# Side-chain replacements in a minibinder against a Dermabacter DUF222 protein

The target is a DUF222 domain-containing protein from Dermabacter.

Target sequence: MHSETRDLNLSETEGALAAAVLELVRHTRENDSPAPEHIARFALFTTEALLDERPELSSLLPKETLDRASGDPHHLTSIETGTQHADVADELRNALWPEGCAGGYVQARIRGAIDGSPGTAPAPVFVAAGALTTGETFSAVAREGEELRVGRDLIPELVATLCASLGIDSPGASADTKIE

Starting binder sequence: SKWRVIGFIVRRLSRRRLMVSVFLENEDGNRLRLSFVMSLRAYIEFLRLLAKAGALEGLDVDIDDDQNATSVLRYRNANGRIREVIVEGNLNDS

Predicted complex (target, then binder):
């Protein structure tokens, strides 16, 4: 378990989402991925679904790993989708998610207030969010040079927009949903 | 399509367990991330499978008579730089 999530009491499904989000964030922050300041968007698949769709990947994996993946229906993998917009909200409003995905992930570097402060800070803030179609969410935020903060809904507008793109209610926004 | 490694992170969770995260890209530019907990034996098998598939720039594995293993993999990241990942351990701890 990552130390960043120890206080969140995550379910198995939430833990899988958190792990997927944090490993993507780690790749970006360790500069193994291109364009860390640009938007990146990934579709999330259960590993089982991915291997069913792309069976050639099984030839790259050790037998121990394949056996464990078949026993863990929550384990997630991610596939990068292309991005077409410079603004993360516009990217999500226009997102087309692959058929059969279990969820989505987005990351960006943005300028402005995360907690309602004016956009007076010139340094960008790294933000990332993931959501599953079953309603789970996870998010991460870091200012330049600072330790990563994590939680279910640290960036409520980003999380809500991601959830809307997937056709689901976000944790904060769903409290206002009218019932007929 | 043929996959190549463009990112690779290994974190030792314990003497016997590795968290292995690999970022792959195919000829069509599709990118995916796989992450698994592996024993050292599974990890070495993984590296050999990746090398056999042509997904790595290089792989050296040395296992001595006492089952001490050293692996060095090389890959080209998305920025074109060669990176090395070195993992050491004893196979009897797997």
């Amino acid at each position: 378990m990552h130390s960043e999530t120890r206080d969140l009491n995550l379910s198995e499904t939430e833990g899988a989402l958190a792990a997927a989000v944090l490993e993507l964030v780690r790749h970006t922050r360790e500069n193994d991925s291109p364009a860390p300041e640009h938007i990146a968007r990934f579709a999330l698949f259960t590993t089982e679904a991915l291997l069913d769709e792309r069976p050639e990947l099984s030839s790259l994996l050790p037998k121990e790993t394949l056996d464990r993946a078949s026993g863990d229906p929550h384990h997630l993998t991610s596939i990068e989708t292309g991005t077409q917009h410079a603004d993360v909200a516009d990217e999500l409003r226009n997102a087309l998610w692959p058929e059969g995905c279990a969820g989505g992930y987005v990351q960006a570097r943005i300028r402005g207030a995360i907690d309602g402060s004016p956009g007076t800070a010139p340094a960008p803030v790294f933000v990332a969010a993931g959501a599953l179609t079953t309603g789970e969410t996870f998010s991460a935020v870091a200012r330049e040079g600072e330790e990563l903060r994590v939680g279910r809904d640290l960036i409520p507008e980003l999380v809500a927009t991601l959830c809307a793109s997937l056709g689901i209610d976000s944790p904060g926004a769903s409290a206002d949903t009218k019932i007929e | 399509s043929k996959w190549r490694v463009i990112g690779f992170i290994v974190r030792r969770l314990s003497r016997r367990r590795l968290m292995v995260s690999v970022f792959l890209e195919n000829e069509d530019g599709n990118r995916l991330r796989l992450s698994f907990v592996m024993s050292l034996r599974a990890y070495i098998e993984f590296l050999r499978l990746l090398a056999k598939a042509g997904a790595l720039e290089g792989l050296d594995v040395d296992i001595d008579d006492d089952q001490n293993a050293t692996s060095v993999l090389r890959y080209r990241n998305a920025n074109g730089r060669i990176r090395e990942v070195i993992v050491e351990g004893n196979l009897n701890d797997s």

All structures and outcomes here are computed predictions rather than measurements, and real binding may differ.

## The third strand and its surroundings

The first mutant changes arginine 31 to tyrosine, in the binder's third strand, and ranks worse than the starting design. Arg31 meets target Glu80 through a backbone hydrogen bond, packing and a salt bridge. Tyrosine keeps the first two and reaches target Phe42, but cannot pair charges. That loss may explain the result, although the salt bridge from binder Arg11 to target Glu23 also disappears. The starting design remains the incumbent, the best design so far and the parent of the next mutant.

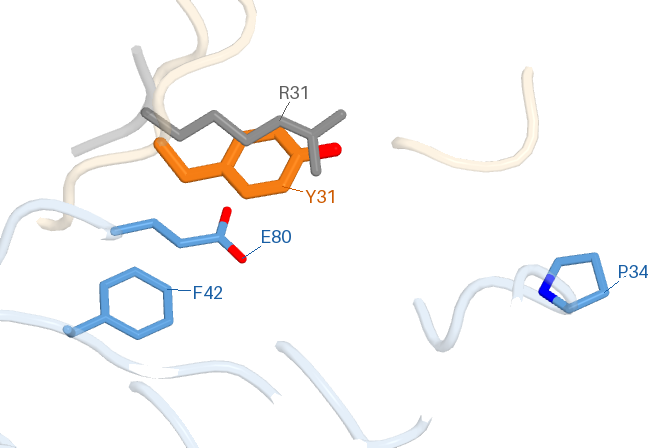
Arginine 31 to tyrosine beside target Pro34, Phe42 and Glu80, with the old side chain gray, the new one orange and target residues blue. Only one of the repeated predictions is pictured each time, with dashes for its possible hydrogen bonds; the text follows the consensus of the predictions, so the two can differ.

In the same strand, changing leucine 32 to valine together with leucine 34 to methionine is predicted to be beneficial. Leu32 rests against target Leu57 and Ile79, which the shorter valine only grazes. Met34 retains the contact with target Thr77 and extends to Leu61. Its flexible chain may fit this nonpolar surface better, but neither replacement is tested alone. Both enter the incumbent.

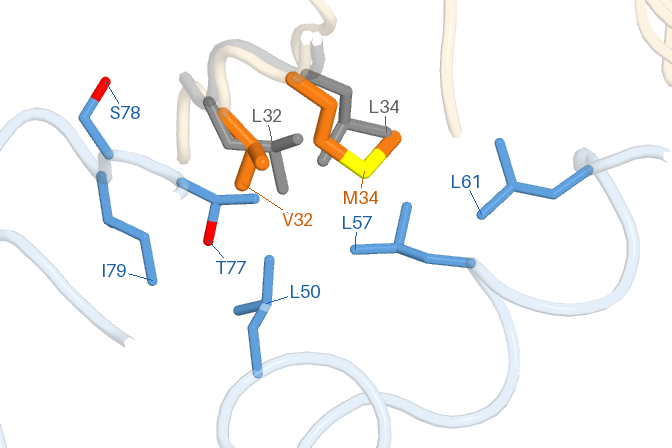
Leucine 32 to valine and leucine 34 to methionine, with target Leu57, Leu61, Thr77 and Ile79.

Changing isoleucine 9 to glutamate, in the first strand, is predicted to be neutral. Packing against target Arg26, His27 and Glu30 gives way to a hydrogen bond with His27. The carboxylate also lies near target Glu23 and Glu30, where repulsion may offset the new bond. Ile9 stays.

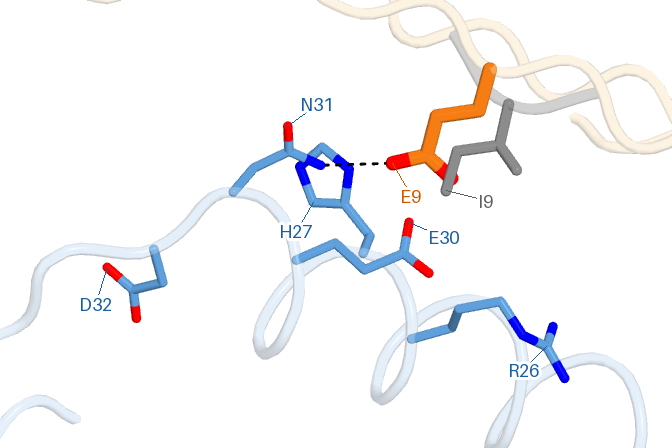
Isoleucine 9 to glutamate, near target Arg26, His27 and Glu30.

With arginine 31 to glutamine, the modelled interaction gets weaker. Glutamine preserves the backbone bond and packing with target Glu80, but not the salt bridge. Two quite different uncharged residues thus share an outcome, suggesting that the charge matters, and Arg31 is retained.

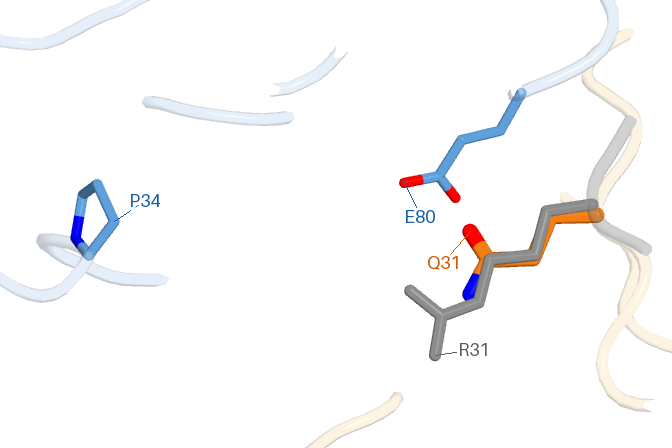
Arginine 31 to glutamine, with target Pro34 and Glu80.

## The first helix and first strand

The mutant carrying leucine 49 to phenylalanine, in the binder's first helix, ranks level with the incumbent. Both side chains lie against target Leu60, Leu61 and Pro62, so the ring finds no new partner. Packing elsewhere shows both gains and losses, and the replacement is set aside.

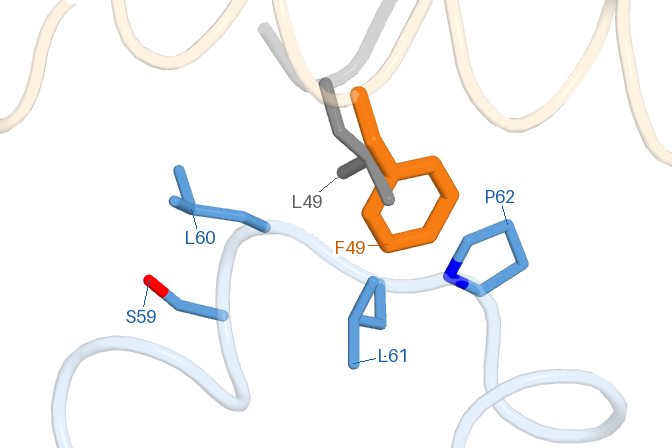
Leucine 49 to phenylalanine, beside target Ser59, Leu60, Leu61 and Pro62.

Changing isoleucine 9 to histidine leaves predicted binding about the same. Histidine exchanges the packing of isoleucine for a hydrogen bond to target Glu30. This first-strand site appears to accept either polar or nonpolar contact, and the incumbent stands.

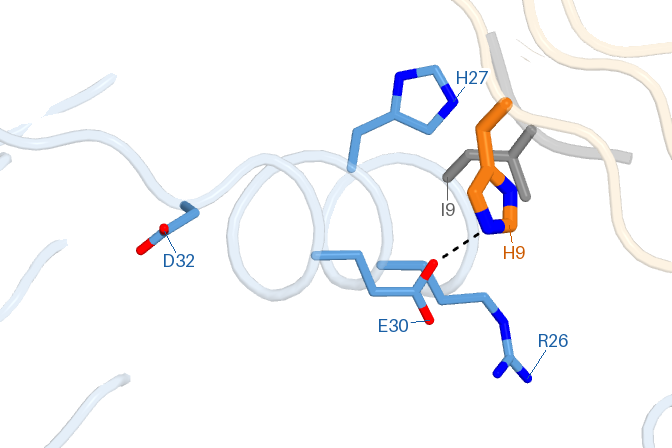
Isoleucine 9 to histidine, with target Arg26, His27, Glu30 and Asp32.

## Across the binder's sheet

Changing asparagine 30 to leucine, in the third strand, is computed to be favorable. Asparagine hardly reaches target Arg54, whereas leucine settles against both Arg54 and Ile79. Arginine has a hydrocarbon stem beneath its charged tip, so these target residues plausibly offer a patch suited to a nonpolar partner. Elsewhere, binder Trp3 regains contact with target Leu60. Leu30 is carried forward.

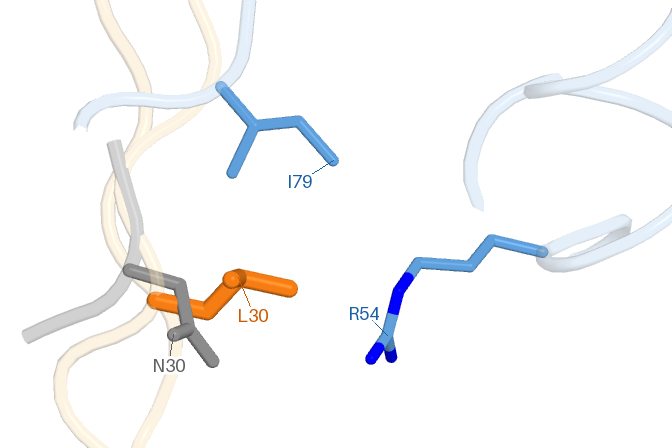
Asparagine 30 to leucine, beside target Arg54 and Ile79.

In the first strand, phenylalanine 8 to tyrosine makes no appreciable difference to the ranking. Phe8 has no consistent contact with the target, and tyrosine only brushes target His27 and Asp32. The added hydroxyl seems too peripheral to matter and is not adopted.

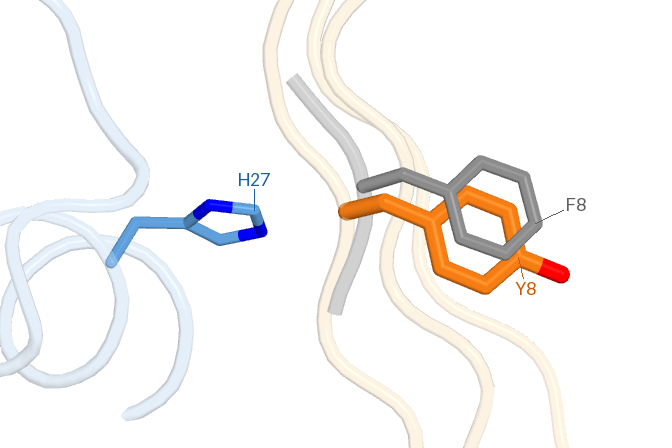
Phenylalanine 8 to tyrosine, with target His27.

For arginine 33 to phenylalanine, in the third strand, predicted binding is stronger. In the incumbent, Arg33 lies against target His27 and Phe42. Phenylalanine covers Glu23, Leu24 and His27 on a target helix while preserving the backbone bond to target Ser78, and binder Phe23 recovers contact with target Phe42. A flat, uncharged ring probably fits this helical face better than a flexible cation. Phe33 joins the incumbent.

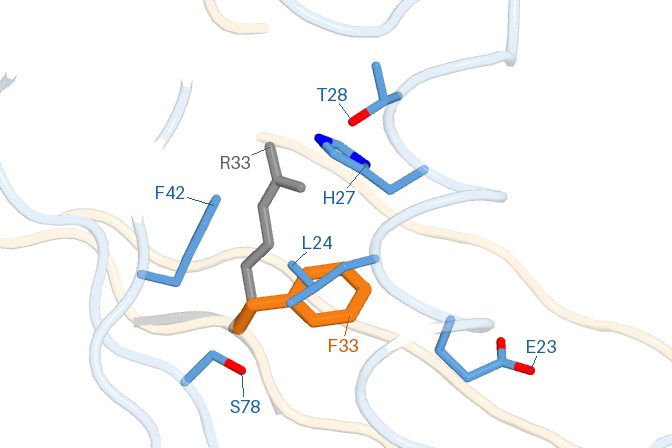
Arginine 33 to phenylalanine, among target Glu23, Leu24, His27, Phe42 and Ser78.

The second-strand replacement of asparagine 26 to glutamine is computed to be neutral. The longer amide skims target Glu56 as well as Arg54, but engages neither firmly, which is consistent with the outcome. Asn26 remains.

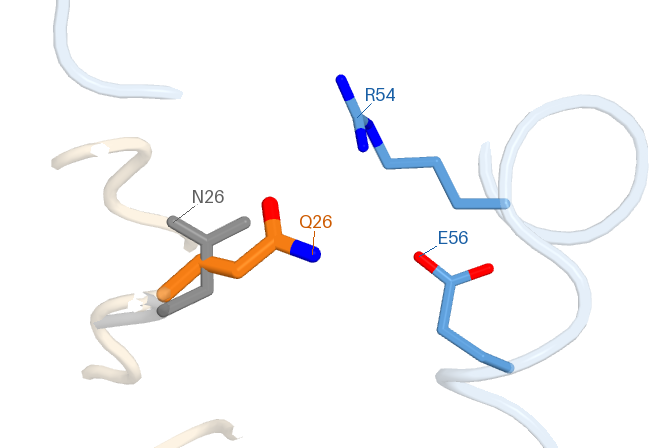
Asparagine 26 to glutamine, near target Arg54 and Glu56.

Combining valine 32 to arginine in the third strand with leucine 50 to valine in the first helix is predicted to be strongly deleterious. The mutant cannot be placed reliably on the target, so its contacts are unknown. In the incumbent, Val32 sits loosely beside target Leu50, Leu57 and Ile79, while the binder's own Leu50 touches target Leu60. A long, charged side chain may be hard to accommodate in these hydrophobic surroundings, and shortening the helix residue may remove useful packing. Either or both could be responsible, and neither is kept.

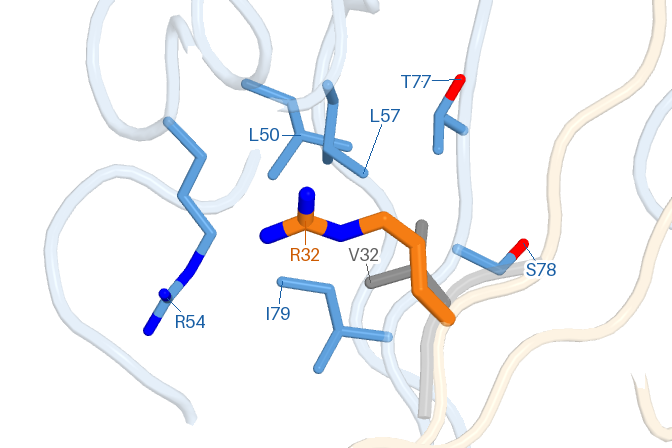
Valine 32 to arginine, superimposed on the incumbent's pose, with target Leu50, Arg54, Leu57 and Ile79.

A mutant pairing isoleucine 9 to glutamate with phenylalanine 33 to tyrosine ranks alongside the incumbent. Glu9 hydrogen-bonds to target His27 and Asn31, but gives up packing against Glu30. Tyr33 keeps the contacts of phenylalanine and adds a hydrogen bond to the backbone of target Glu23. The new bonds may only repay the cost of removing polar groups from water. The pair is not carried forward.

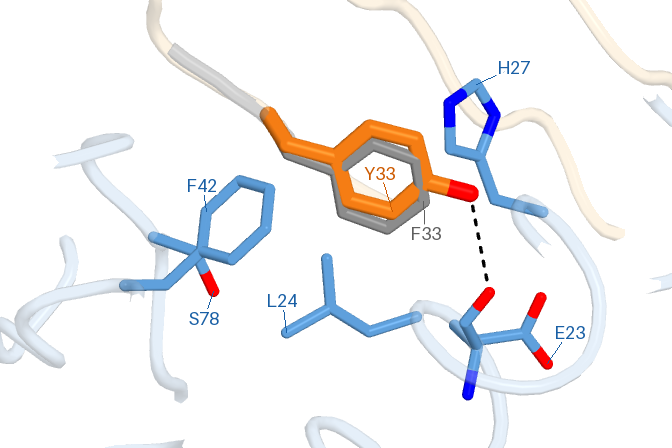
Phenylalanine 33 to tyrosine, with target Glu23, Leu24, His27, Phe42 and Ser78.

## The helix and the margins of the sheet

Together, glutamate 45 to methionine in the first helix and arginine 83 to tyrosine in the sixth strand leave the modelled interaction essentially unchanged. Met45 still touches target Pro62 but loses the hydrogen bond to the backbone of Lys63. Tyr83 reduces a salt bridge with target Asp32 to a glancing contact. The contacts do not explain why these losses cost so little, and the incumbent stands.

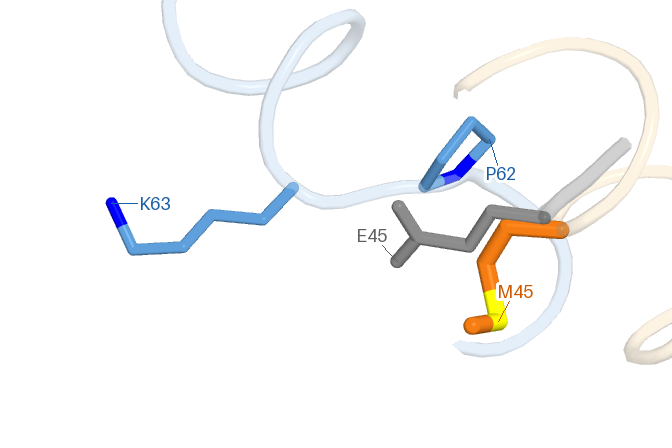
Glutamate 45 to methionine, beside target Pro62 and Lys63.

On its own, glutamate 45 to valine is predicted to be neutral. Valine also maintains contact with target Pro62 without bonding to Lys63, which suggests that this hydrogen bond is dispensable. Glu45 is nevertheless kept, since valine offers no advantage.

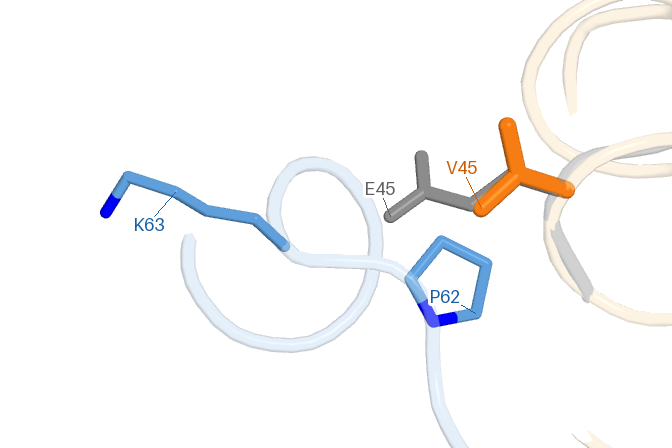
Glutamate 45 to valine, with target Pro62 and Lys63.

Changing serine 35 to histidine, in the third strand, yields a similar ranking. The ring extends packing from target Glu23 to Ala19 and Ala20, and the backbone hydrogen bond to target His75 persists. Nearby, binder Ser21 shifts its hydrogen bonding from target Glu23 to His27. The wider contact brings no evident benefit, and Ser35 stays.

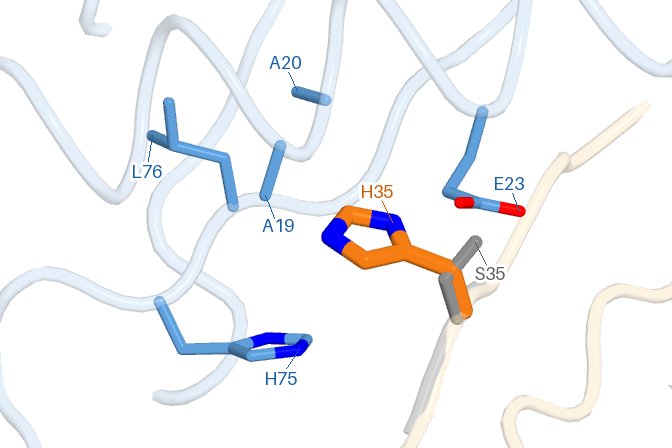
Serine 35 to histidine, near target Ala19, Ala20, Glu23 and His75.

With glutamate 45 to lysine, predicted binding is neither stronger nor weaker. Contact with target Pro62 survives the charge reversal, although the bond to target Lys63 and those from binder Ser39 to target Glu64 are lost. Every residue tried here touches the proline, so charge seems unimportant at this site. The incumbent is unchanged.

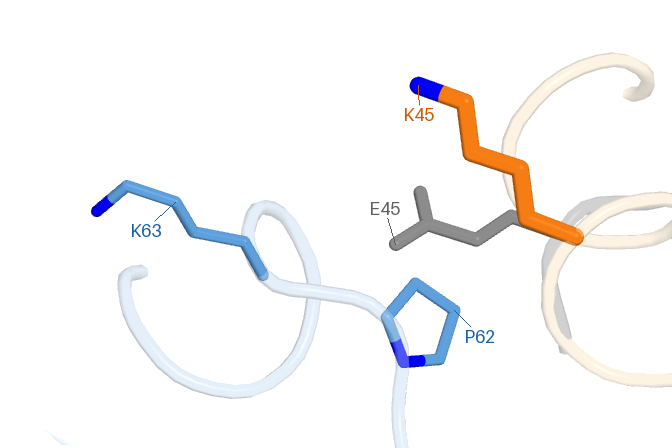
Glutamate 45 to lysine, beside target Pro62 and Lys63.

## The interface as a whole

The best design carries asparagine 30 to leucine, leucine 32 to valine, arginine 33 to phenylalanine and leucine 34 to methionine, all in the third strand. It ranks far better than the starting design, and its interface is predicted with confidence.

Final binder sequence: SKWRVIGFIVRRLSRRRLMVSVFLENEDGLRVFMSFVMSLRAYIEFLRLLAKAGALEGLDVDIDDDQNATSVLRYRNANGRIREVIVEGNLNDS

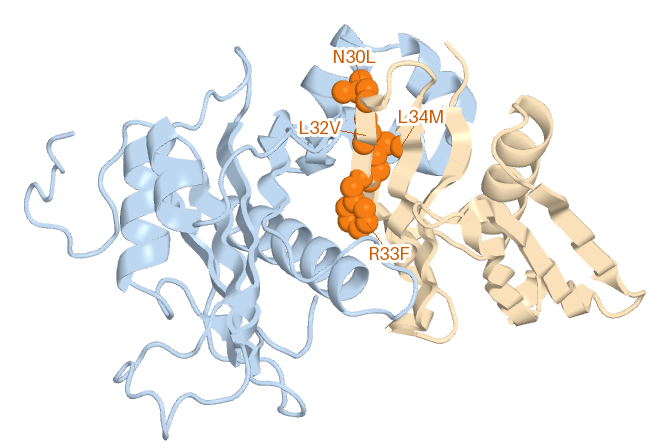
The whole final complex, with the target pale blue, the binder pale orange and side chains that differ from the start as orange spheres.

The predictions favor a binder whose third strand pairs, backbone to backbone, with target Ser78 and Glu80. Along that strand they prefer a nonpolar residue at position 30 against target Arg54, a positive charge at 31 opposite target Glu80, and an aromatic ring at 33 over target Glu23, Leu24 and His27. Valine at 32 and methionine at 34 are supported as a pair. Binder Trp3, Phe36, Phe46, Leu49 and Leu50 supply hydrophobic cover for target Leu57, Leu60, Leu61 and Pro62, although their individual importance is largely untested.

The same predictions argue against removing the charge at binder position 31, and especially against combining arginine at 32 with a smaller residue at 50. Positions 8, 9, 26, 35, 45 and 49 tolerate the alternatives tried, but extra bulk or hydrogen bonds there bring no expected gain. Overall, they favor well-fitted nonpolar side chains along the paired strand, with the salt bridge to target Glu80 preserved.